# Changes to a three-helix minibinder against a Lactobacillus HicB antitoxin

Target, a HicB family antitoxin of a type II toxin-antitoxin system (possibly a single domain): MIGWMVAYIIMKNYPVIAKEYDDDGHYFVVTSPNVQGMVVEGDTLDEAIEEASYDIADWFEVKGKIENAVDPSDWYLEDDEKLAYVPVNLINFYKKYGEAEEQ

Starting binder, 80 residues: SSKILQIIVDDMIDVLKKFAKDAEEFKTMSEEMTKELKELMMEAVPEDNEELKKIVEEDIEEVKKIFEEEYQKVKKKEQQ

Structure prediction before any mutation:
Amino acid sequence: MIGWMVAYIIMKNYPVIAKEYDDDGHYFVVTSPNVQGMVVEGDTLDEAIEEASYDIADWFEVKGKIENAVDPSDWYLEDDEKLAYVPVNLINFYKKYGEAEEQ
Amino acid sequence: SSKILQIIVDDMIDVLKKFAKDAEEFKTMSEEMTKELKELMMEAVPEDNEELKKIVEEDIEEVKKIFEEEYQKVKKKEQQ
């Protein structure tokens, strides 16, 4: 029971916009209206989503707070854009920033 | 400590305040949460990164300190 609560606390599903491109090979670009300046691409949707998860965690670190997953109902999606959800594991920053700046 | 760690602990305290029925349950649940958090953090750390393991241990000690402070507040309220 407690393990479920901890997992829920550290794992955030964050809404993003995914756009598929076919103009120079096949790839995906991920952005979010809630994460200013994030533009992430990957050869597959899964790769783009994984990269986005680190960028969103970094953005949370900069902001000093987590905005809850925002209802994307107000987002305007173009015909070639799709809503996707990025699983953000809040403790994964220990992997990315293994050389901690707090030495 | 990182800002993300503070965010995690604040959310844990919010859950504890909503679900723990008294100060003793607060203490028991917080100890279990700390154990689970430490296990998850250590799983994220590469096994050959001793410096990061030390940072995780230090972060967990800070979590324990914060929970102890909150426990004392909950206990005082219970005693009025």
């Amino acid at each position: 029971m407690i393990g479920w609560m901890v997992a829920y606390i550290i794992m955030k599903n964050y809404p993003v916009i995914a756009k598929e491109y076919d103009d120079d090979g096949h790839y995906f670009v991920v952005t979010s209206p809630n994460v200013q300046g994030m533009v992430v691409e990957g050869d597959t949707l899964d790769e783009a989503i994984e990269e986005a998860s680190y960028d969103i965690a970094d953005w949370f670190e900069v902001k000093g707070k987590i905005e809850n997953a925002v209802d994307p109902s107000d987002w305007y999606l173009e015909d070639d854009e799709k809503l996707a959800y990025v699983p953000v594991n809040l403790i994964n920053f220990y992997k990315k920033y293994g050389e901690a700046e707090e030495q | 400590s990182s800002k993300i760690l503070q965010i995690i602990v604040d959310d844990m305290i919010d859950v504890l305040k909503k679900f723990a029925k008294d100060a003793e349950e607060f203490k028991t649940m917080s100890e279990e949460m700390t154990k689970e958090l430490k296990e998850l953090m250590m799983e994220a750390v590469p096994e050959d990164n001793e410096e990061l393991k030390k940072i995780v241990e230090e972060d967990i000690e800070e979590v324990k300190k914060i929970f102890e402070e909150e426990y004392q507040k909950v206990k005082k309220k219970e005693q009025q």

The site was largely helical. Binder helices 1 and 2 covered a hydrophobic patch formed by target Ile2, Met5, Val6, Ile9 and Ile10. Helix 1 also reached target Lys12, Glu61 and the Gly64–Ile66 loop, while helices 2 and 3 met target Tyr94.

All structures and binding outcomes here were predicted, with no affinity measurements behind them. Each round was compared with the working design, the best so far, and its changes were kept only if they improved on it.

## Round 1: binder position 3

Changing lysine 3 to glycine was predicted to be advantageous, and the change was kept. Lysine had rested against target Glu61 and Gly64. Glycine gave up that packing but preserved the backbone hydrogen bond to Glu61, and binder Ile7 gained contact with target Phe60. Removing the side chain may have let helix 1 settle more snugly.

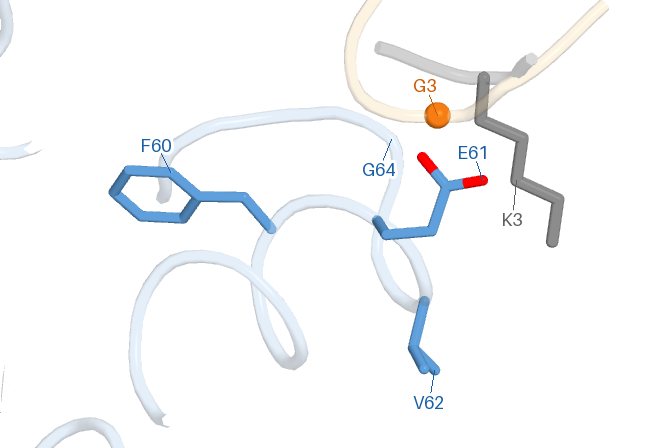
Lysine 3 to glycine near target Phe60, Glu61 and Gly64, with the old side chain gray, the new residue orange and target residues blue. Each close-up shows one of several predicted models, with close polar atoms joined by dashes; the text counts only contacts that most of the models share.

## Round 2: binder positions 40, 49 and 52

Leucine 40 to tyrosine, asparagine 49 to aspartate and leucine 52 to methionine together gave a large predicted loss. Tyr40 packed against target Val6, Ile10 and Ile91, which leucine had only grazed, and Met52 exchanged target Tyr97 for Tyr94 and Lys95. Asp49 lost the hydrogen bond to target Glu101, whose negative charge may have repelled it.

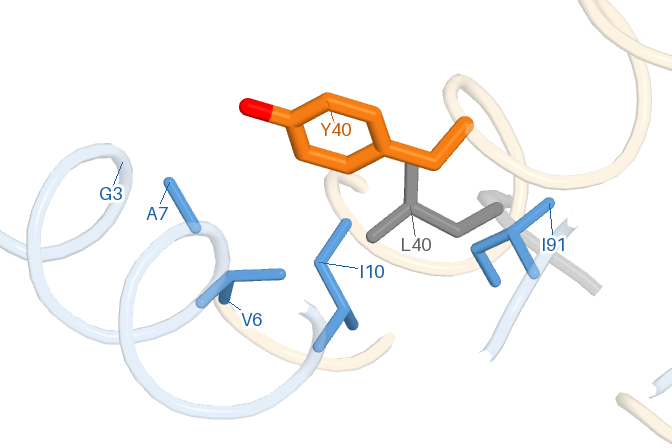
Leucine 40 to tyrosine beside target Val6, Ile10 and Ile91.

## Round 3: binder position 44

With alanine 44 changed to tryptophan, the modelled interaction got weaker. The large ring lay against target Ile91, Tyr94 and Lys95, where alanine had made only glancing contact. However, binder Gly3 lost its backbone hydrogen bond to target Glu61, suggesting that the added bulk shifted the binder.

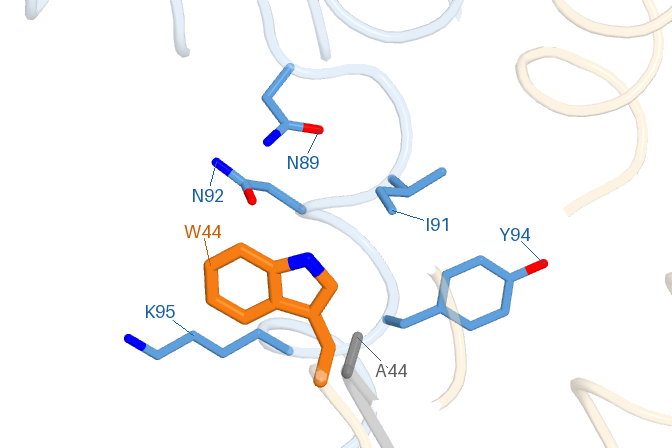
Alanine 44 to tryptophan beside target Ile91, Tyr94 and Lys95.

## Round 4: binder positions 2, 32 and 37

Serine 2 to aspartate, glutamate 32 to lysine and leucine 37 to alanine were jointly predicted to be highly damaging. No reliable bound arrangement emerged. Previously, Ser2 had brushed target Glu61, Glu32 had contacted target Ile2, and Leu37 had skimmed target Val6, Ile10 and Ile91. Charge repulsion near Glu61 or lost hydrophobic bulk could have contributed.

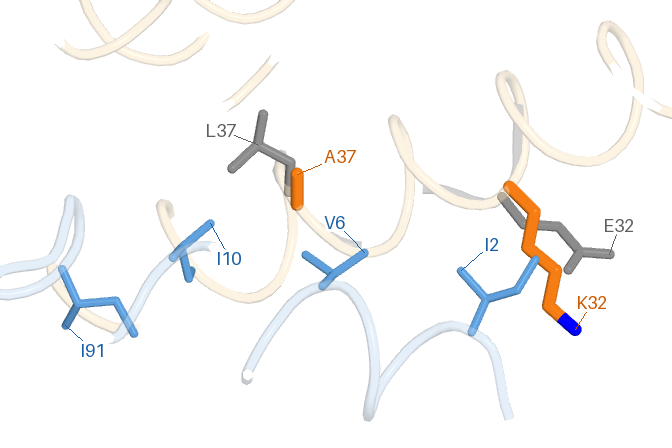
Leucine 37 to alanine and glutamate 32 to lysine, with target Ile2, Val6, Ile10 and Ile91.

## Round 5: binder positions 3, 36 and 45

Predicted binding was much weaker after changing glycine 3 to aspartate, glutamate 36 to aspartate and valine 45 to isoleucine. Asp36 added a hydrogen bond to the backbone of target Gly3, and Ile45 packed against target Tyr94. Asp3 touched target Gly64, but binder residues 3 and 4 lost their backbone bonds to target Glu61, and binder Ile7 left target Phe60 and Gly64. Loosening of helix 1 probably outweighed the additions.

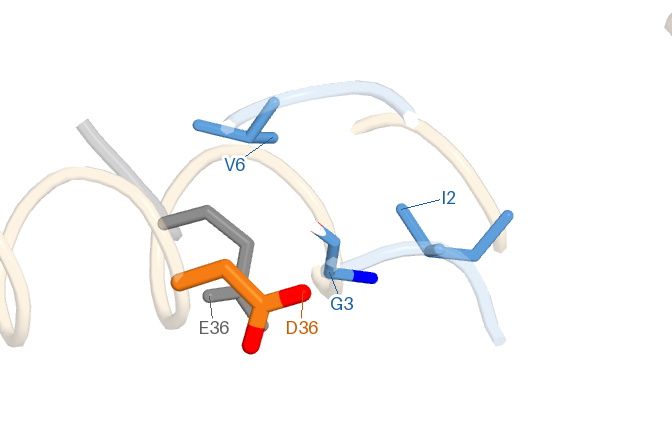
Glutamate 36 to aspartate near target Ile2, Gly3 and Val6.

## Round 6: binder positions 2, 32 and 40

Serine 2 to asparagine, glutamate 32 to phenylalanine and leucine 40 to methionine were expected to reduce affinity sharply. Asn2 found no stable partner. Phe32 extended from target Ile2 to Gly3, and Met40 pressed against target Val6, Ala7 and Ile10. Binder Met33 lost target Met5, so the larger groups may have displaced helix 2.

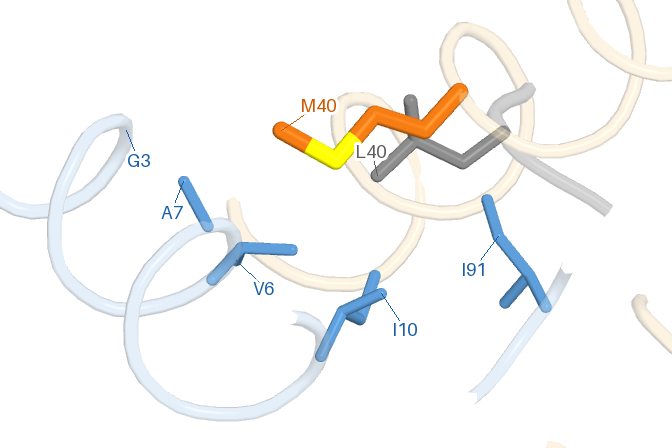
Leucine 40 to methionine beside target Val6, Ala7 and Ile10.

## Round 7: binder positions 3, 7 and 33

A large predicted loss followed glycine 3 to alanine, isoleucine 7 to valine and methionine 33 to tryptophan. Binder residues 3 and 4 lost their backbone bonds to target Glu61, and Val7 retained only target Ile66 of isoleucine's partners. Trp33 additionally reached target Ile9, but binder Asp11 lost that residue and binder Phe19 lost target Met5, possibly through crowding.

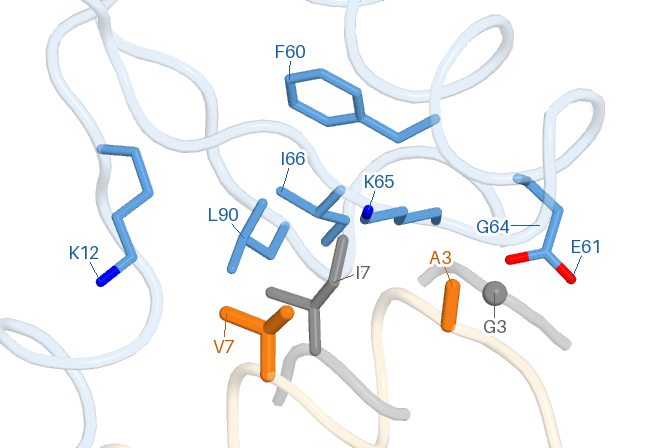
Isoleucine 7 to valine and glycine 3 to alanine, with target Phe60, Glu61, Gly64 and Ile66.

## Round 8: binder positions 11, 36 and 48

The changes aspartate 11 to tyrosine, glutamate 36 to aspartate and aspartate 48 to glutamate made the modelled interaction far weaker. Tyr11 gained target Ile66 but could not maintain the salt bridge to target Lys12. Asp36 again bonded to the backbone of target Gly3, and Glu48 avoided a close like-charge approach to target Glu102. These apparently did not offset losing the bridge and helix 1's backbone bonds to target Glu61.

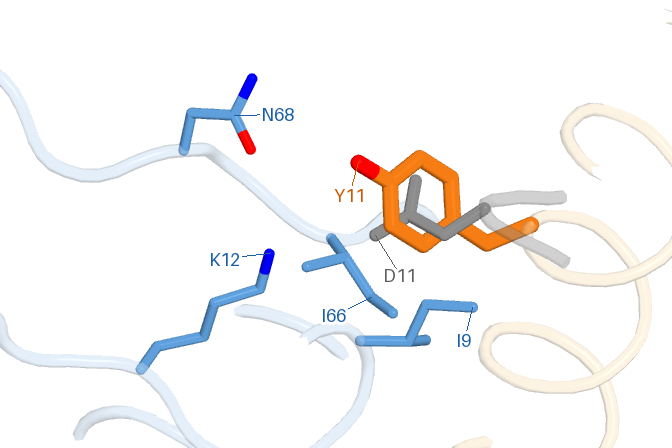
Aspartate 11 to tyrosine beside target Ile9, Lys12 and Ile66.

## Round 9: binder positions 11, 37 and 49

Combining aspartate 11 to tyrosine, leucine 37 to methionine and asparagine 49 to histidine was predicted to be severely damaging. The binder could not be placed with confidence, leaving the cause unresolved. The set removed the charge that paired with target Lys12, the amide that bonded to target Glu101, and a leucine bordering the hydrophobic patch.

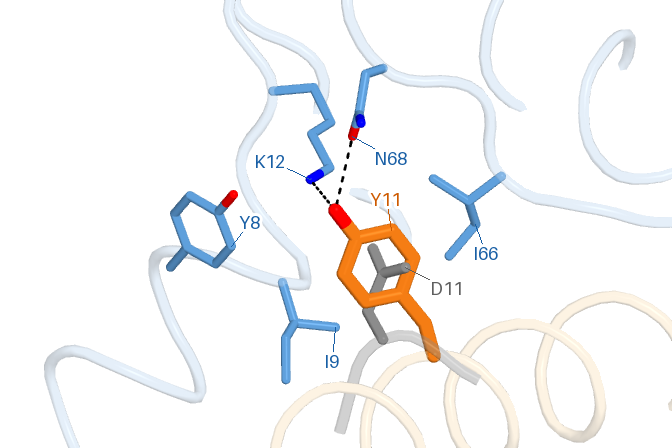
Aspartate 11 to tyrosine, with target Tyr8, Ile9, Lys12 and Ile66.

## Round 10: binder positions 7, 52 and 55

Isoleucine 7 to valine, leucine 52 to methionine and isoleucine 55 to lysine were expected to enhance affinity, and all were carried forward. Val7 lost target Phe60 but held the Gly64–Ile66 loop. Met52 moved from target Tyr97 to Tyr94 and Gly98, while binder Ile4 gained both tyrosines.

Where Ile55 had hardly met target Tyr94, Lys55 lay along Tyr94 and Gly98 and formed a salt bridge with target Glu101. Lysine's hydrocarbon stem and positive tip plausibly suited this aromatic and acidic surface, although its contribution was not isolated.

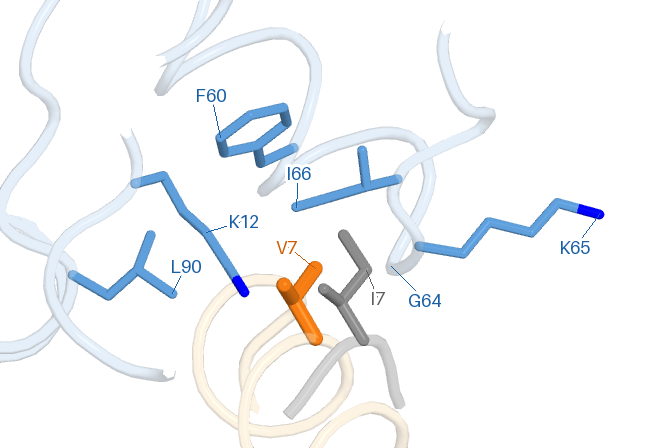
Isoleucine 7 to valine near target Phe60, Gly64, Lys65 and Ile66.

## Round 11: binder position 29

Methionine 29 to leucine alone produced a large predicted loss. Methionine had spanned target Ile2 and Met5, whereas leucine reached only Ile2. Contacts also shifted elsewhere, with binder Ile4 leaving target Tyr94 and Tyr97. A shorter, branched side chain seemed unable to replace methionine's flexible reach.

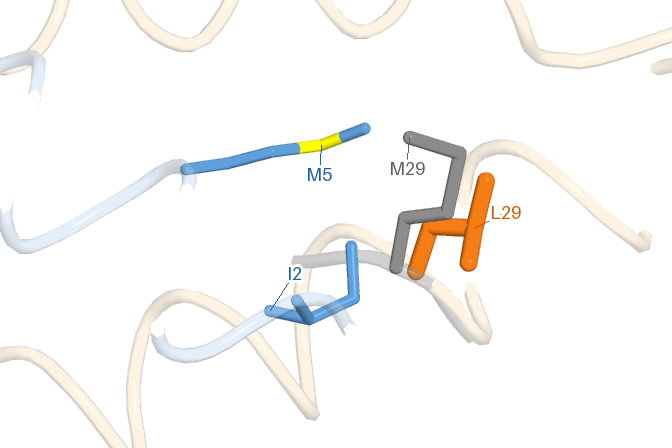
Methionine 29 to leucine beside target Ile2 and Met5.

## Round 12: binder position 59

Changing aspartate 59 to asparagine made predicted binding much weaker. The hydrogen bond to target Tyr94 survived, but binder residues 55 and 59 no longer packed on that tyrosine, and binder Leu40 lost target Ile91. A charged carboxylate generally accepts a tyrosine hydrogen bond more strongly than an amide does, which may explain the difference.

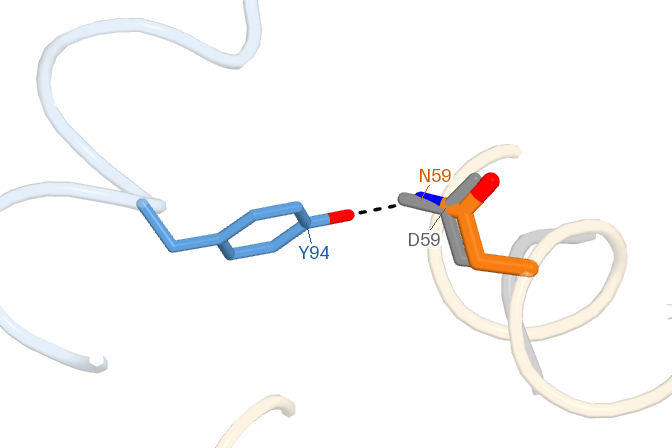
Aspartate 59 to asparagine beside target Tyr94.

## Round 13: binder positions 7, 32 and 45

Valine 7 to isoleucine, glutamate 32 to glutamine and valine 45 to isoleucine yielded a predicted gain and entered the working design. Ile7 recovered target Phe60 while holding the adjacent loop. Gln32 touched target Ile2 as glutamate had, and neither residue at position 45 had a consistent target partner. Isoleucine's extra carbon at position 7 offered the clearest explanation, though it was not tested alone.

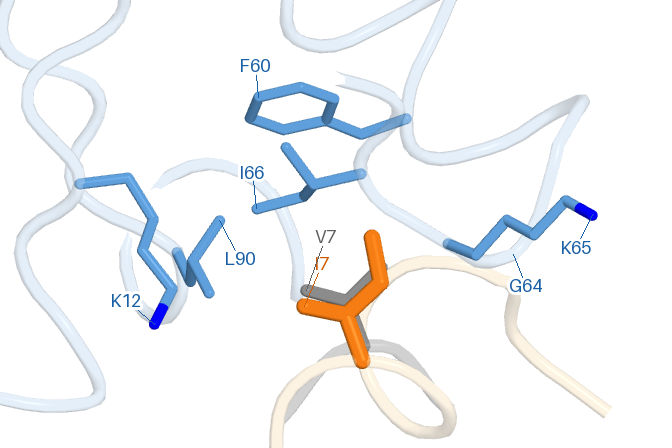
Valine 7 to isoleucine near target Phe60, Gly64, Lys65 and Ile66.

## Round 14: binder position 32

Glutamine 32 to methionine was predicted to be tolerated, with essentially no difference, so glutamine stayed. Both side chains rested on target Ile2. Greater hydrophobicity apparently added little at this position.

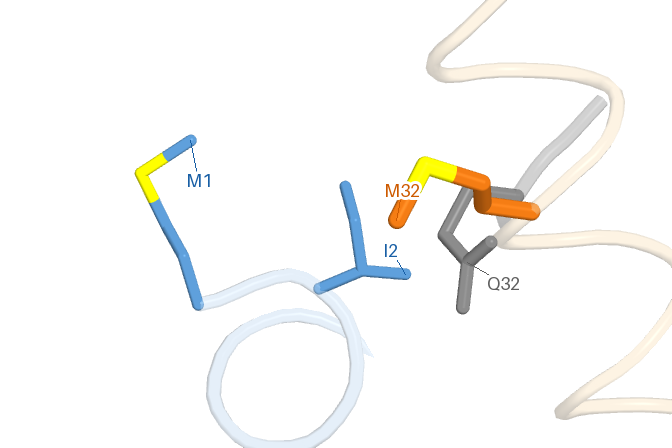
Glutamine 32 to methionine beside target Met1 and Ile2.

## Round 15: binder positions 7, 32 and 55

The modelled interaction weakened greatly with isoleucine 7 to glutamine, glutamine 32 to tryptophan and lysine 55 to histidine. Polar Gln7 kept only target Ile66, and Trp32 found nothing beyond target Ile2. His55 lost both the packing on target Tyr94 and Gly98 and the salt bridge to Glu101. Disruption of either position 7 or position 55 could have been responsible.

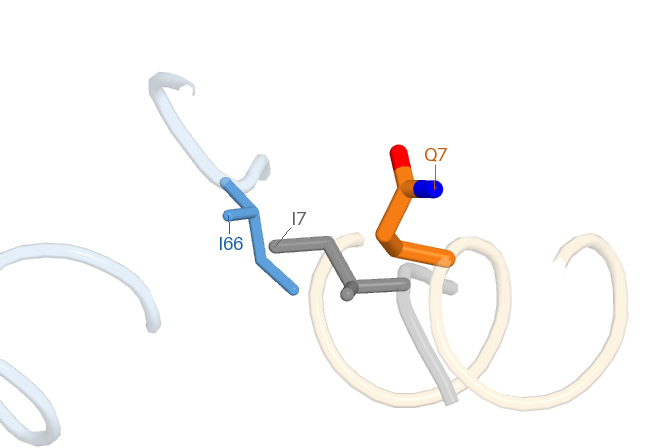
Isoleucine 7 to glutamine near target Ile66, with the old binder laid onto the new pose.

## Round 16: binder positions 11, 12 and 37

Aspartate 11 to tyrosine, methionine 12 to arginine and leucine 37 to glutamate were expected to reduce affinity substantially. No dependable pose was obtained. Besides removing the partner of target Lys12, the set put charges where Met12 had covered target Val6 and Ile9 and where Leu37 had bordered the same patch. Burying those charges would probably have been costly.

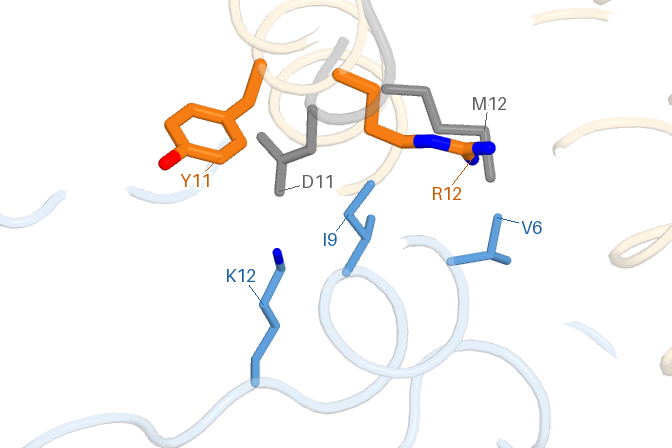
Aspartate 11 to tyrosine and methionine 12 to arginine near target Val6, Ile9 and Lys12, with the variant laid onto the earlier design's pose.

## Round 17: binder positions 3, 29 and 32

Together, glycine 3 to arginine, methionine 29 to isoleucine and glutamine 32 to lysine caused a steep predicted loss. Arg3 hydrogen-bonded to the backbone of target Glu61 and Val62, but binder Ile4 lost target Phe60. Lys32 stayed on target Ile2. Ile29 failed to reach target Met5, as leucine had, making it a plausible contributor.

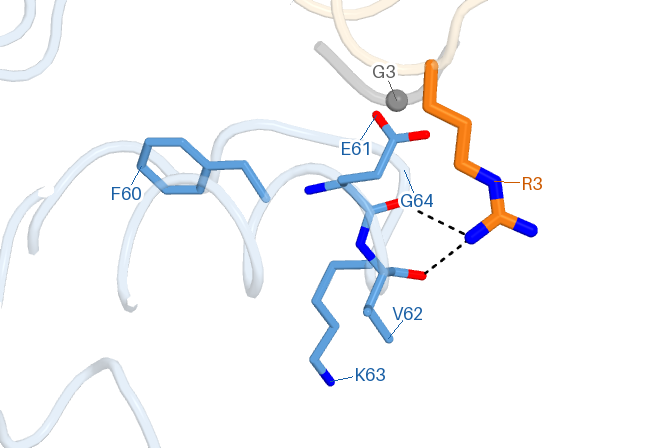
Glycine 3 to arginine near target Phe60, Glu61, Val62 and Gly64.

## Round 18: binder positions 3, 40 and 51

Glycine 3 to lysine, leucine 40 to methionine and glutamate 51 to lysine left predicted binding far weaker. Lys3 bonded to the backbone of target Val62, but glycine's backbone bond to target Glu61 disappeared, and binder Ile4 lost packing on target Phe60 and Glu61. Met40 added target Val6 and Ala7, while Lys51, like glutamate, only brushed target Glu102. The result was consistent with round 1's preference for glycine.

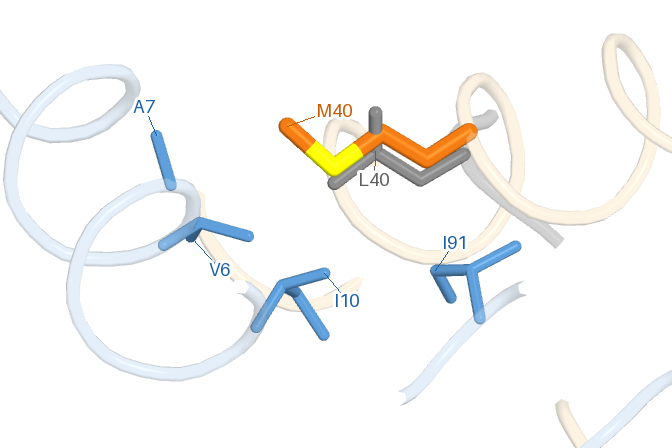
Leucine 40 to methionine beside target Val6, Ala7 and Ile91.

## The final design

The best design overall came from round 13: SSGILQIIVDDMIDVLKKFAKDAEEFKTMSEQMTKELKELMMEAIPEDNEEMKKKVEEDIEEVKKIFEEEYQKVKKKEQQ

It differed from the start at Gly3, Gln32, Ile45, Met52 and Lys55. Its interface was modelled with confidence, and its predicted binding was much stronger than the starting binder's.

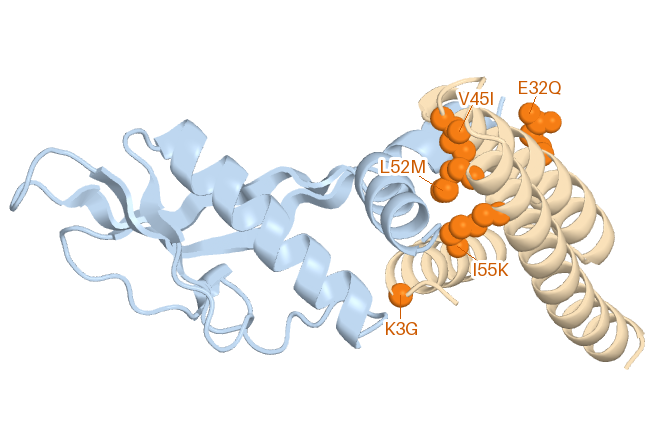
The final complex, with the target pale blue, the binder pale orange and the side chains that differ from the start as orange spheres.

## What the predictions favored

Along binder helix 1, the predictions favored glycine at position 3, with backbone hydrogen bonds from positions 3 and 4 to target Glu61. Ile4 and Ile7 supplied branched hydrophobic side chains around target Phe60, and Asp11 supplied a negative charge for target Lys12. Over the target's hydrophobic patch, the final design used binder Ile8, Met12, Val15, Phe19, Met29 and Met33, with methionine's reach preferred at position 29. Position 32 accepted glutamine or methionine.

Around target Tyr94, the favored arrangement combined binder Asp59 as a charged hydrogen-bond acceptor, flexible Met52, and Lys55 reaching target Glu101. Small Ala44 was preferred to tryptophan.

Single changes argued against lysine at binder position 3, leucine at 29, tryptophan at 44 and asparagine at 59. Replacing binder Asp11, Leu37 or Leu40 always accompanied a large predicted loss, though only in combinations, and every Leu37 replacement lacked a reliable pose. Overall, the predictions discouraged adding bulk for local contacts at the expense of the existing hydrogen bonds, salt bridges and helix packing.